Designing a minibinder for the loops of an F5/8 type C domain

The surface this binder covered was a patch of loops on an F5/8 type C domain-containing protein from Opitutaceae bacterium TSB47, with greasy side chains set among glycines and charged residues. The binder was a helical protein of 82 residues. Every structure and outcome here was predicted by a model, and none was measured.

Target: MPDDIGPNIAFGKTHKSSDINMSGWDGGLTDGVWSSAKGSTYATGKSGKFPKAVTIDLEGKSTIAYIHTGVPKIGFTKTIEASISEDGENFTTVGKHDFKMGTENRHLYAFKPAAARYIRLTFLENHPKPGKGGYPAAHCFVSEVEVYGPKGSGPASDE

Starting binder: SRRARMLQRFTAAVLEVIPSMNPAQKRRMARLNRELSRHIRETMSEEDFAYLMSLLERAIRGEISNDELLRALEALVARLNQ

Predicted starting complex, target first:
Amino acid sequence: MPDDIGPNIAFGKTHKSSDINMSGWDGGLTDGVWSSAKGSTYATGKSGKFPKAVTIDLEGKSTIAYIHTGVPKIGFTKTIEASISEDGENFTTVGKHDFKMGTENRHLYAFKPAAARYIRLTFLENHPKPGKGGYPAAHCFVSEVEVYGPKGSGPASDE
Amino acid sequence: SRRARMLQRFTAAVLEVIPSMNPAQKRRMARLNRELSRHIRETMSEEDFAYLMSLLERAIRGEISNDELLRALEALVARLNQ
């Protein structure tokens, strides 16, 4: 993580999912806890129709430069594209990353500072399920999403 | 708008207190943040907002514990939801 990037402005913010979440797996996206436990981990529903997406409303415009997210050890989540928007309608892609399955791993999407109110993670595909056990292949799991301003920035409310 | 400025102040105070919270406290605070933000945007009185900010400021100063803060915020949300 870069130094002096201020607080995580995604904390406690609401979101909307394109695919109805597994029961009990919609509360953990922005609760400040990196976890694979139900209640602290986000998971999409079971639809095999990709892409799927989750959009976080930061509840106000802020200058941002970092989105930090990760996938837990469970599930088969692979390709996540991050995008940002001021209006919730017109999104600009800020990065795409292929996560590993079978281990907790994180990625920092770093981009030119920009004004945004909305953050979208688009799930483009999952890893092929290697065996018969575990969760259905189509669920996409995310441990946490954090959002930060550029180096030397203050809280979102400075604007 | 006045309510947007209230929300900004509330959010800044929450972000200042959460680094001192353990995971269970953070999950409670995240739920409370969503509920309180809704009331601030919609219906919260100036009196209730002043009380809310006083609780957060006292927790930031170390005058009440995070558990005391969370219990008071949970009681406030319960009353506001009636």
């Amino acid at each position: 993580m870069p130094d002096d990037i201020g607080p995580n402005i995604a904390f406690g913010k609401t979101h909307k999912s394109s695919d109805i979440n597994m029961s009990g797996w919609d509360g953990g996206l922005t609760d400040g806890v990196w976890s694979s436990a139900k209640g602290s981990t986000y998971a999409t529903g079971k639809s095999g129709k990709f892409p799927k997406a989750v959009t976080i409303d930061l509840e106000g415009k802020s200058t941002i430069a970092y989105i930090h997210t990760g996938v837990p050890k469970i599930g088969f989540t692979k390709t996540i594209e991050a995008s940002i928007s001021e209006d919730g309608e017109n999104f600009t892609t800020v990065g795409k990353h292929d996560f590993k399955m079978g281990t907790e791993n994180r990625h920092l999407y770093a981009f030119k500072p920009a004004a945004a109110r909305y953050i979208r993670l688009t799930f483009l595909e999952n890893h092929p399920k290697p065996g018969k056990g575990g969760y259905p292949a189509a669920h996409c799991f995310v441990s946490e999403v954090e959002v930060y301003g550029p180096k030397g920035s203050g809280p979102a409310s400075d604007e | 708008s006045r309510r947007a400025r209230m929300l900004q102040r509330f959010t800044a105070a929450v972000l200042e207190v959460i680094p001192s919270m353990n995971p269970a406290q953070k999950r409670r605070m995240a739920r409370l943040n969503r509920e309180l933000s809704r009331h601030i945007r919609e219906t919260m009185s100036e009196e209730d907002f002043a009380y809310l900010m006083s609780l957060l400021e006292r927790a930031i100063r170390g005058e009440i514990s995070n558990d005391e803060l969370l219990r008071a915020l949970e009681a406030l949300v319960a009353r506001l939801n009636q």

At the start, the binder's Val14, Ile18, Met29 and Ala30 gathered around target Phe11. Binder Leu15 lay against target Pro7 and Ile9, and binder Arg41 formed a salt bridge with target Glu59. Each design was made from the best so far, the incumbent, and compared with it.

Consider L7F/A12L/S37I, which was predicted to leave binding about where it was. Binder positions 7 and 37 had only grazed target Glu59, whereas the larger Phe7 and Ile37 rested against it and Lys13. Binder Leu12 reached target Pro155. Greasy contact with charged side chains may have been worth little.

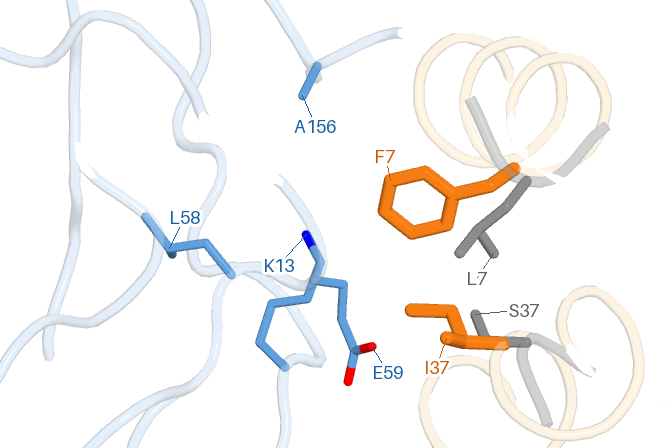
L7F and S37I near target Lys13 and Glu59, with old side chains gray, new ones orange and target residues blue. Only one of the repeated predictions is pictured each time, with dashes for its possible hydrogen bonds; the text follows the consensus of the predictions, so the two can differ.

L7R/A30H was likely neutral for predicted binding. Binder Arg7 formed salt bridges with target Glu59 and Asp158, and His30 kept the alanine's contacts with target Phe11 and Asp31. Binder Arg27 and Arg34 lost their contacts, however, so gains and losses may have cancelled.

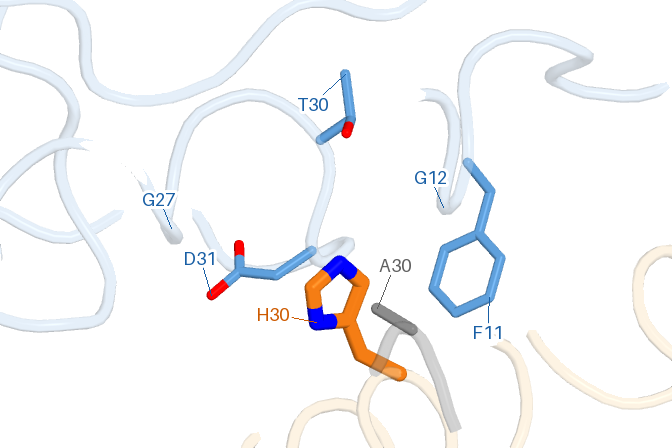
A30H beside target Phe11, Thr30 and Asp31.

For I18A/P23M/M29I, predicted binding was far weaker than the incumbent's. Binder Ile18 and Met29 had touched target Phe11, and Pro23 had touched target Val33. The variant had no reliable placement, so its contacts could not be read, though disturbing the cover over Phe11 was a plausible cause.

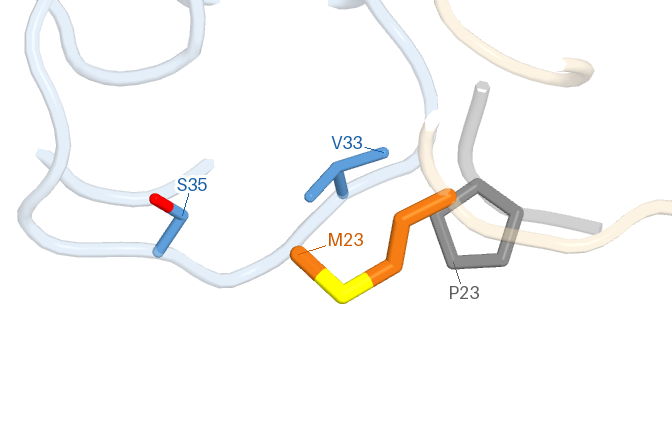
P23M near target Val33 and Ser35.

Grafting L7I/P23V/R27L onto the incumbent loosened its modelled grip. Binder Ile7 still only brushed target Glu59, Val23 stayed on target Val33, and Leu27 touched both Asp31 and Val33. Removing a positive charge beside the acidic Asp31 may have hurt, but the contacts showed no clear cause.

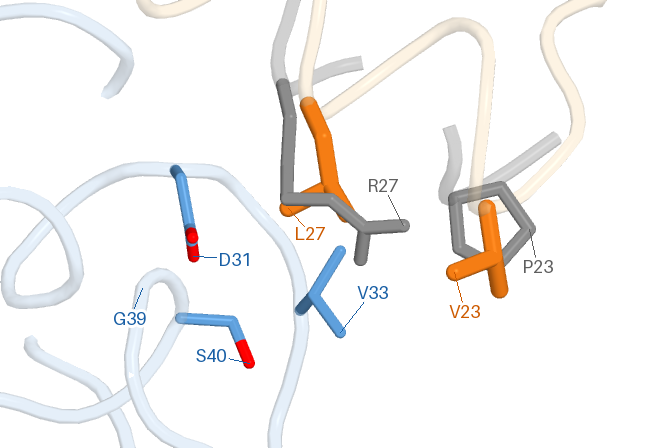
R27L and P23V near target Asp31, Val33 and Ser40.

T11N/N33Y/R41N was predicted to be a better binder, and became the incumbent. On the first helix, Asn11 turned a glancing contact with target Lys13 into a hydrogen bond. On the second, Tyr33 traded a hydrogen bond to the target's Gly12 backbone for packing across Gly12, Lys13 and Glu59, plus a hydrogen bond to Glu59. Tyrosine offers a flat ring and a polar tip, a plausible match for this stretch. Together the changes evidently outweighed the loss of binder Arg41's salt bridge.

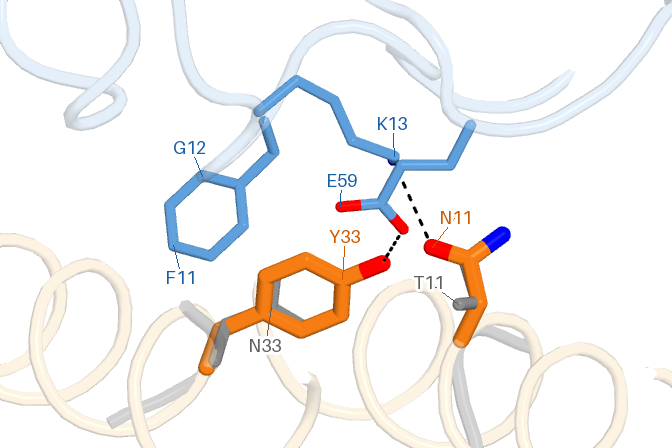
N33Y and T11N with target Gly12, Lys13 and Glu59.

Next came Y33Q/R34Q, which was expected to worsen binding greatly. Binder Gln33 touched target Phe11 and Gly12 but gave up Lys13 and Glu59, while Gln34 kept the arginine's contact with target Thr14 and added Gly12. Binder Asn11 lost its hydrogen bond and Pro23 left target Val33, suggesting that the disturbance spread along the interface.

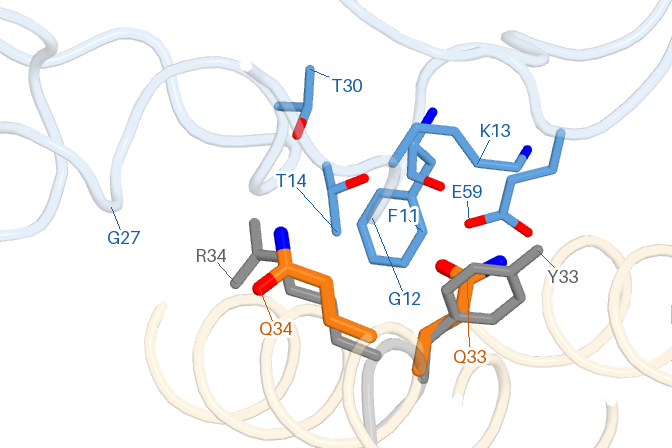
Y33Q and R34Q near target Gly12, Lys13, Thr14 and Glu59.

R27W/M29I was predicted to be very detrimental to binding. In the incumbent, binder Arg27 lay on target Val33 and Met29 on target Phe11; the variant found no dependable pose. A bulky tryptophan or a stiffer, branched isoleucine could each have spoiled the fit.

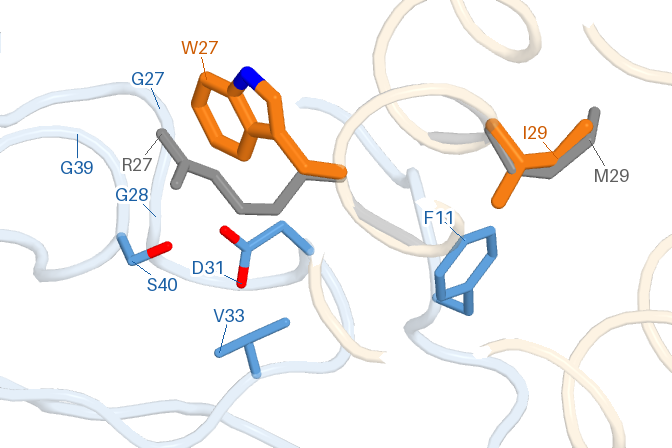
R27W and M29I laid onto the earlier design's pose, near target Phe11, Asp31 and Val33.

With N11D/M29R, computed binding was much weaker. The mutations altered the binder's hydrogen-bond partner for target Lys13 and put a charge where methionine had met target Phe11. The model could not place the variant with confidence, perhaps because that spot favored an uncharged side chain.

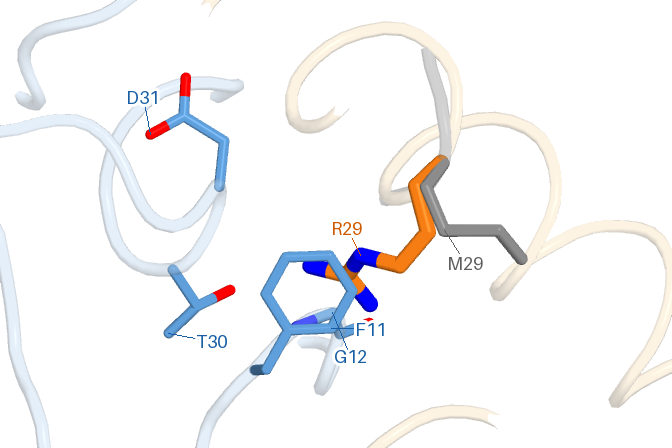
M29R laid onto the earlier design's pose, near target Phe11 and Asp31.

Adding K26L/R27A/R34H sharply loosened the predicted grip. Binder Lys26 had skimmed target Phe11 and the Asp31 to Val33 loop, Arg27 had touched Val33, and Arg34 had touched target Thr14. No convincing complex emerged. Stripping positive charge from a helix facing an acidic residue was one possible reason.

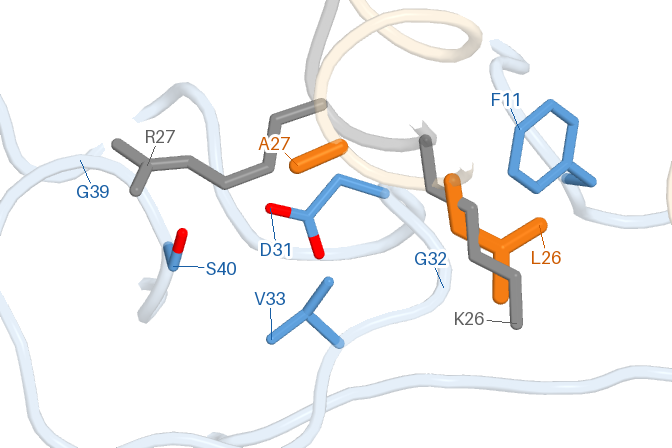
K26L and R27A near target Asp31, Gly32 and Val33.

I18V/P23D was predicted to bind better, and was carried forward as the incumbent. Binder Val18 stayed on target Phe11 and Asp23 on target Val33, so the contacts did not explain the gain. Valine is a slightly smaller greasy residue, and aspartate often stabilizes the start of a helix, but neither mutation was tested alone.

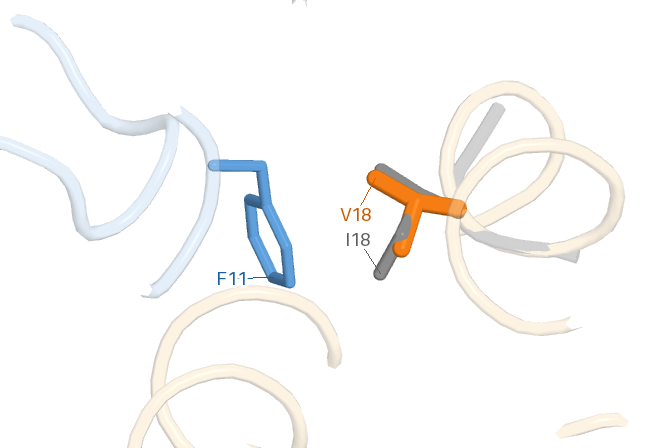
I18V against target Phe11.

Take K26Q/R34A, which was predicted to weaken binding severely. Binder Lys26 had only light contact with the target, and Arg34 by now merely brushed target Gly12, Gly27 and Thr30. Yet the variant had no trustworthy pose. With the acidic target Asp31 nearby, charge may have mattered more here than close packing.

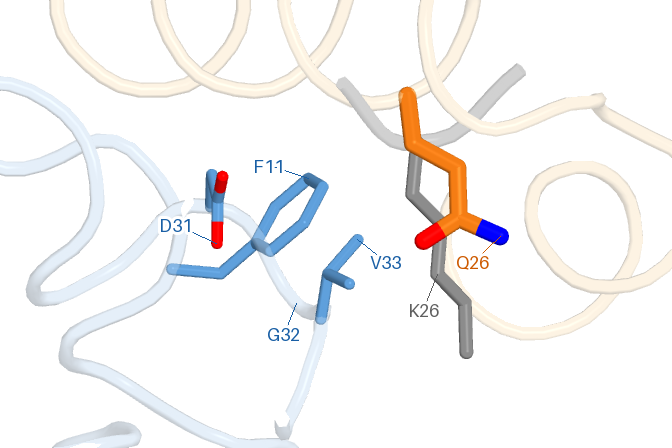
K26Q near target Phe11, Asp31 and Val33.

N11R/V18I/Y33R was expected to be highly damaging to binding. Both new arginines formed salt bridges with target Glu59, and the restored Ile18 still touched target Phe11. But binder position 11 lost its hydrogen bond to target Lys13, Arg33 sat close to that lysine's positive charge, and binder Leu15 left target Ile9. The salt bridges apparently could not compensate.

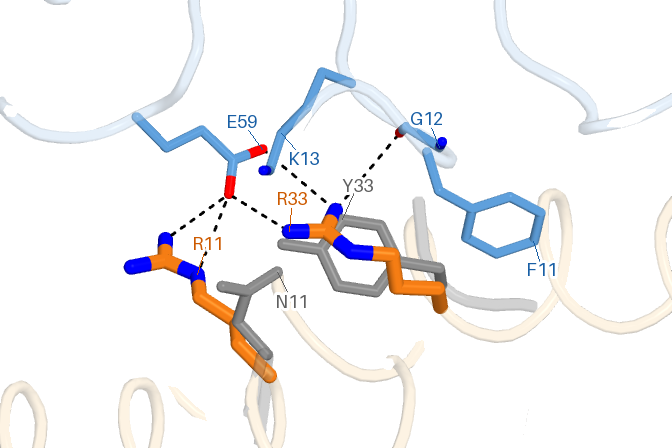
Y33R and N11R near target Lys13 and Glu59.

The A30K/R34Q variant was modelled as binding far more weakly than the incumbent. Binder Lys30 left target Phe11 and hydrogen-bonded to target Thr30 and the Gly27 backbone, while Gln34 bonded to the Gly12 backbone. Binder Tyr33 gained a bond to target Lys13 but stopped packing against Glu59, and Asn11 lost its bond to Lys13. The new polar contacts seemed to come at the expense of more useful ones.

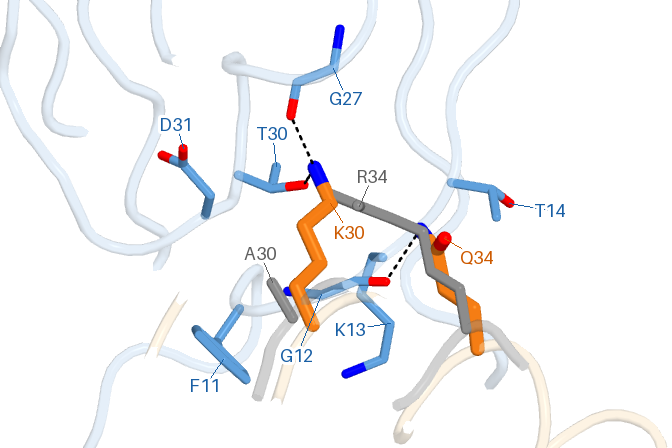
A30K and R34Q near target Gly12, Gly27 and Thr30.

Putting V18S/D23Q/Y33R into the incumbent greatly weakened its computed hold. Binder Ser18 still touched target Phe11, though with less greasy surface to offer, and Gln23 remained on target Val33. Arg33 again formed a salt bridge with target Glu59, and binder Asn11 switched its hydrogen bond from Lys13 to Glu59. Once more, a salt bridge did not rescue a design lacking the tyrosine.

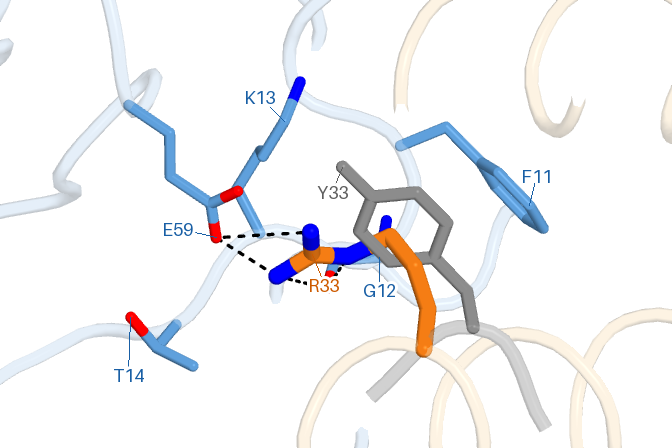
Y33R with target Gly12, Lys13 and Glu59.

L15N/M29T was modelled as a worse binder. Binder Asn15 kept target Pro7 but lost Ile9, and Thr29 still touched target Phe11. Both mutations put smaller or more polar side chains against greasy ones, which presumably buried them less well.

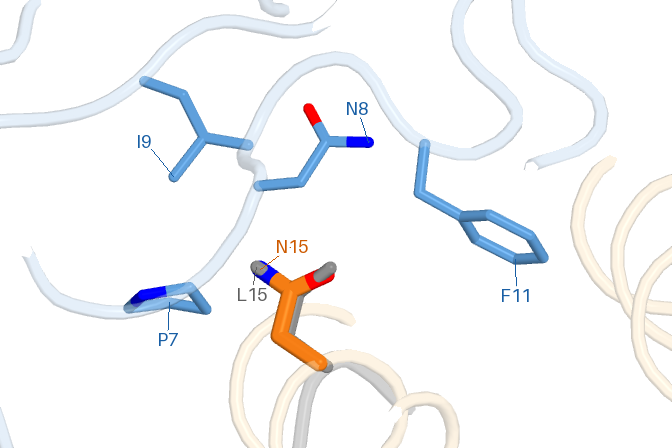
L15N near target Pro7 and Ile9.

Consider A30S/Y33F, which was expected to worsen binding. Binder Ser30 kept the alanine's contacts with target Phe11 and Asp31. Phe33 stayed over target Gly12 and Lys13 but, lacking a hydroxyl, lost Glu59. That suggested the tyrosine's tip mattered, though the more polar serine could have shared the blame.

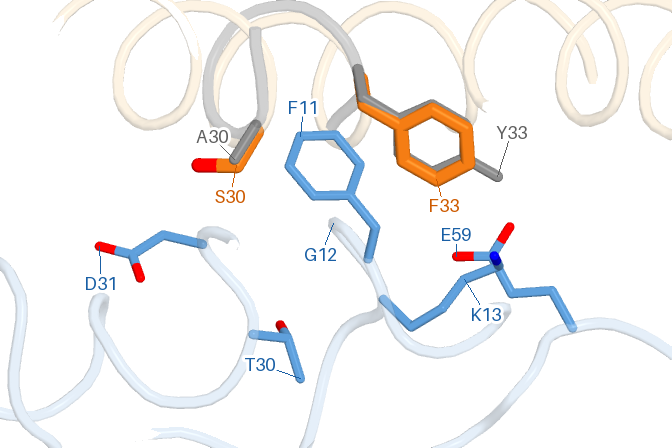
Y33F and A30S near target Phe11, Lys13 and Glu59.

L15I/R27K/A30G was predicted to do major harm to binding. Binder Lys27 preserved the contact with target Val33 and the hydrogen bond to Ser40 that Arg27 made in this incumbent. However, Ile15 lost target Ile9, Gly30 hardly reached target Phe11, and Tyr33 no longer packed against target Glu59. Glycine also tends to destabilize helices, which may have compounded the thinner packing.

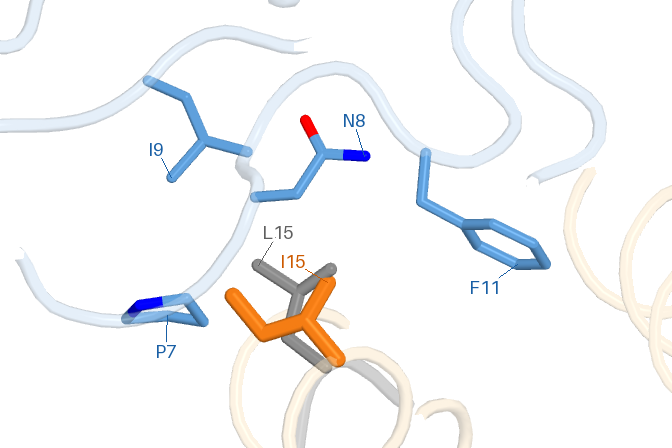
L15I near target Pro7, Ile9 and Phe11.

For T43N/A72E, predicted binding was on par with that of the incumbent, which stayed in place. Neither position, on the binder's second and fourth helices, made lasting contact with the target before or after, which probably explained the indifference.

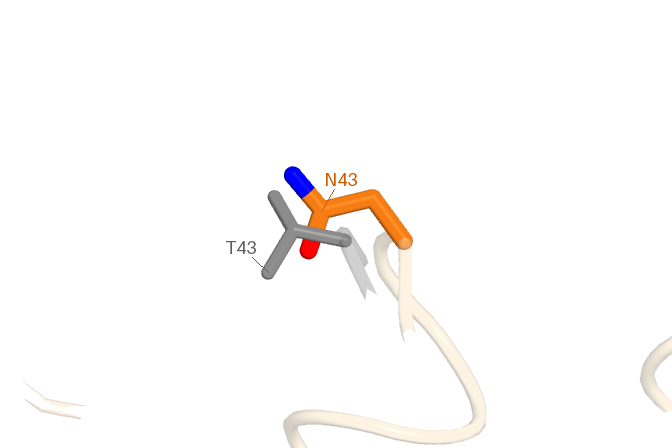
T43N, with no target residue close enough to be drawn.

The best design overall was T11N/I18V/P23D/N33Y/R41N. It had a confidently modelled interface and was predicted to bind far better than the start.

Final binder: SRRARMLQRFNAAVLEVVPSMNDAQKRRMARLYRELSRHINETMSEEDFAYLMSLLERAIRGEISNDELLRALEALVARLNQ

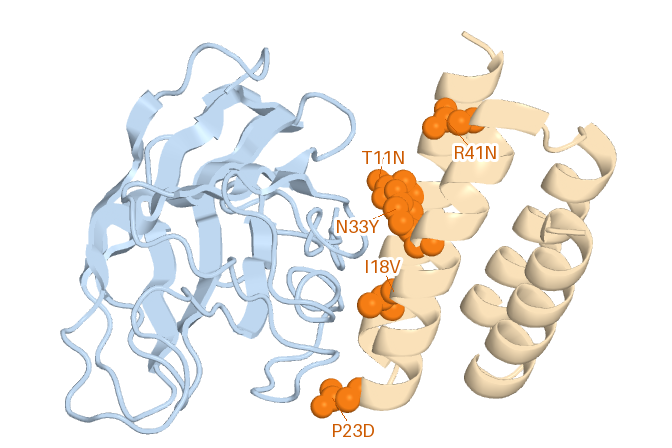
The whole final complex, with the target pale blue, the binder pale orange and side chains that differ from the start as orange spheres.

The predictions favored a nonpolar cover for target Phe11, supplied by binder Val14, Val18, Met29 and Ala30, with Leu15 reaching target Pro7 and Ile9. Every design that replaced Met29 or Leu15 fared worse, as did those with glycine, serine or lysine at position 30, although histidine was tolerated. Beside this cover, the target's Gly12, Lys13 and Glu59 were best served by neutral hydrogen-bonding side chains: binder Asn11 and the ring and hydroxyl of Tyr33.

Toward target Val33, the favored binder had Asp23 and Arg27, the latter also bonding to target Ser40. Designs that replaced binder Lys26, Arg27 or Arg34 all lost ground, even where the original contact looked faint. Because mutations always came in groups, these preferences remain inferences. The predictions argued against thinning the greasy cover, removing those basic residues, or giving up Asn11 and Tyr33 to chase salt bridges with target Glu59.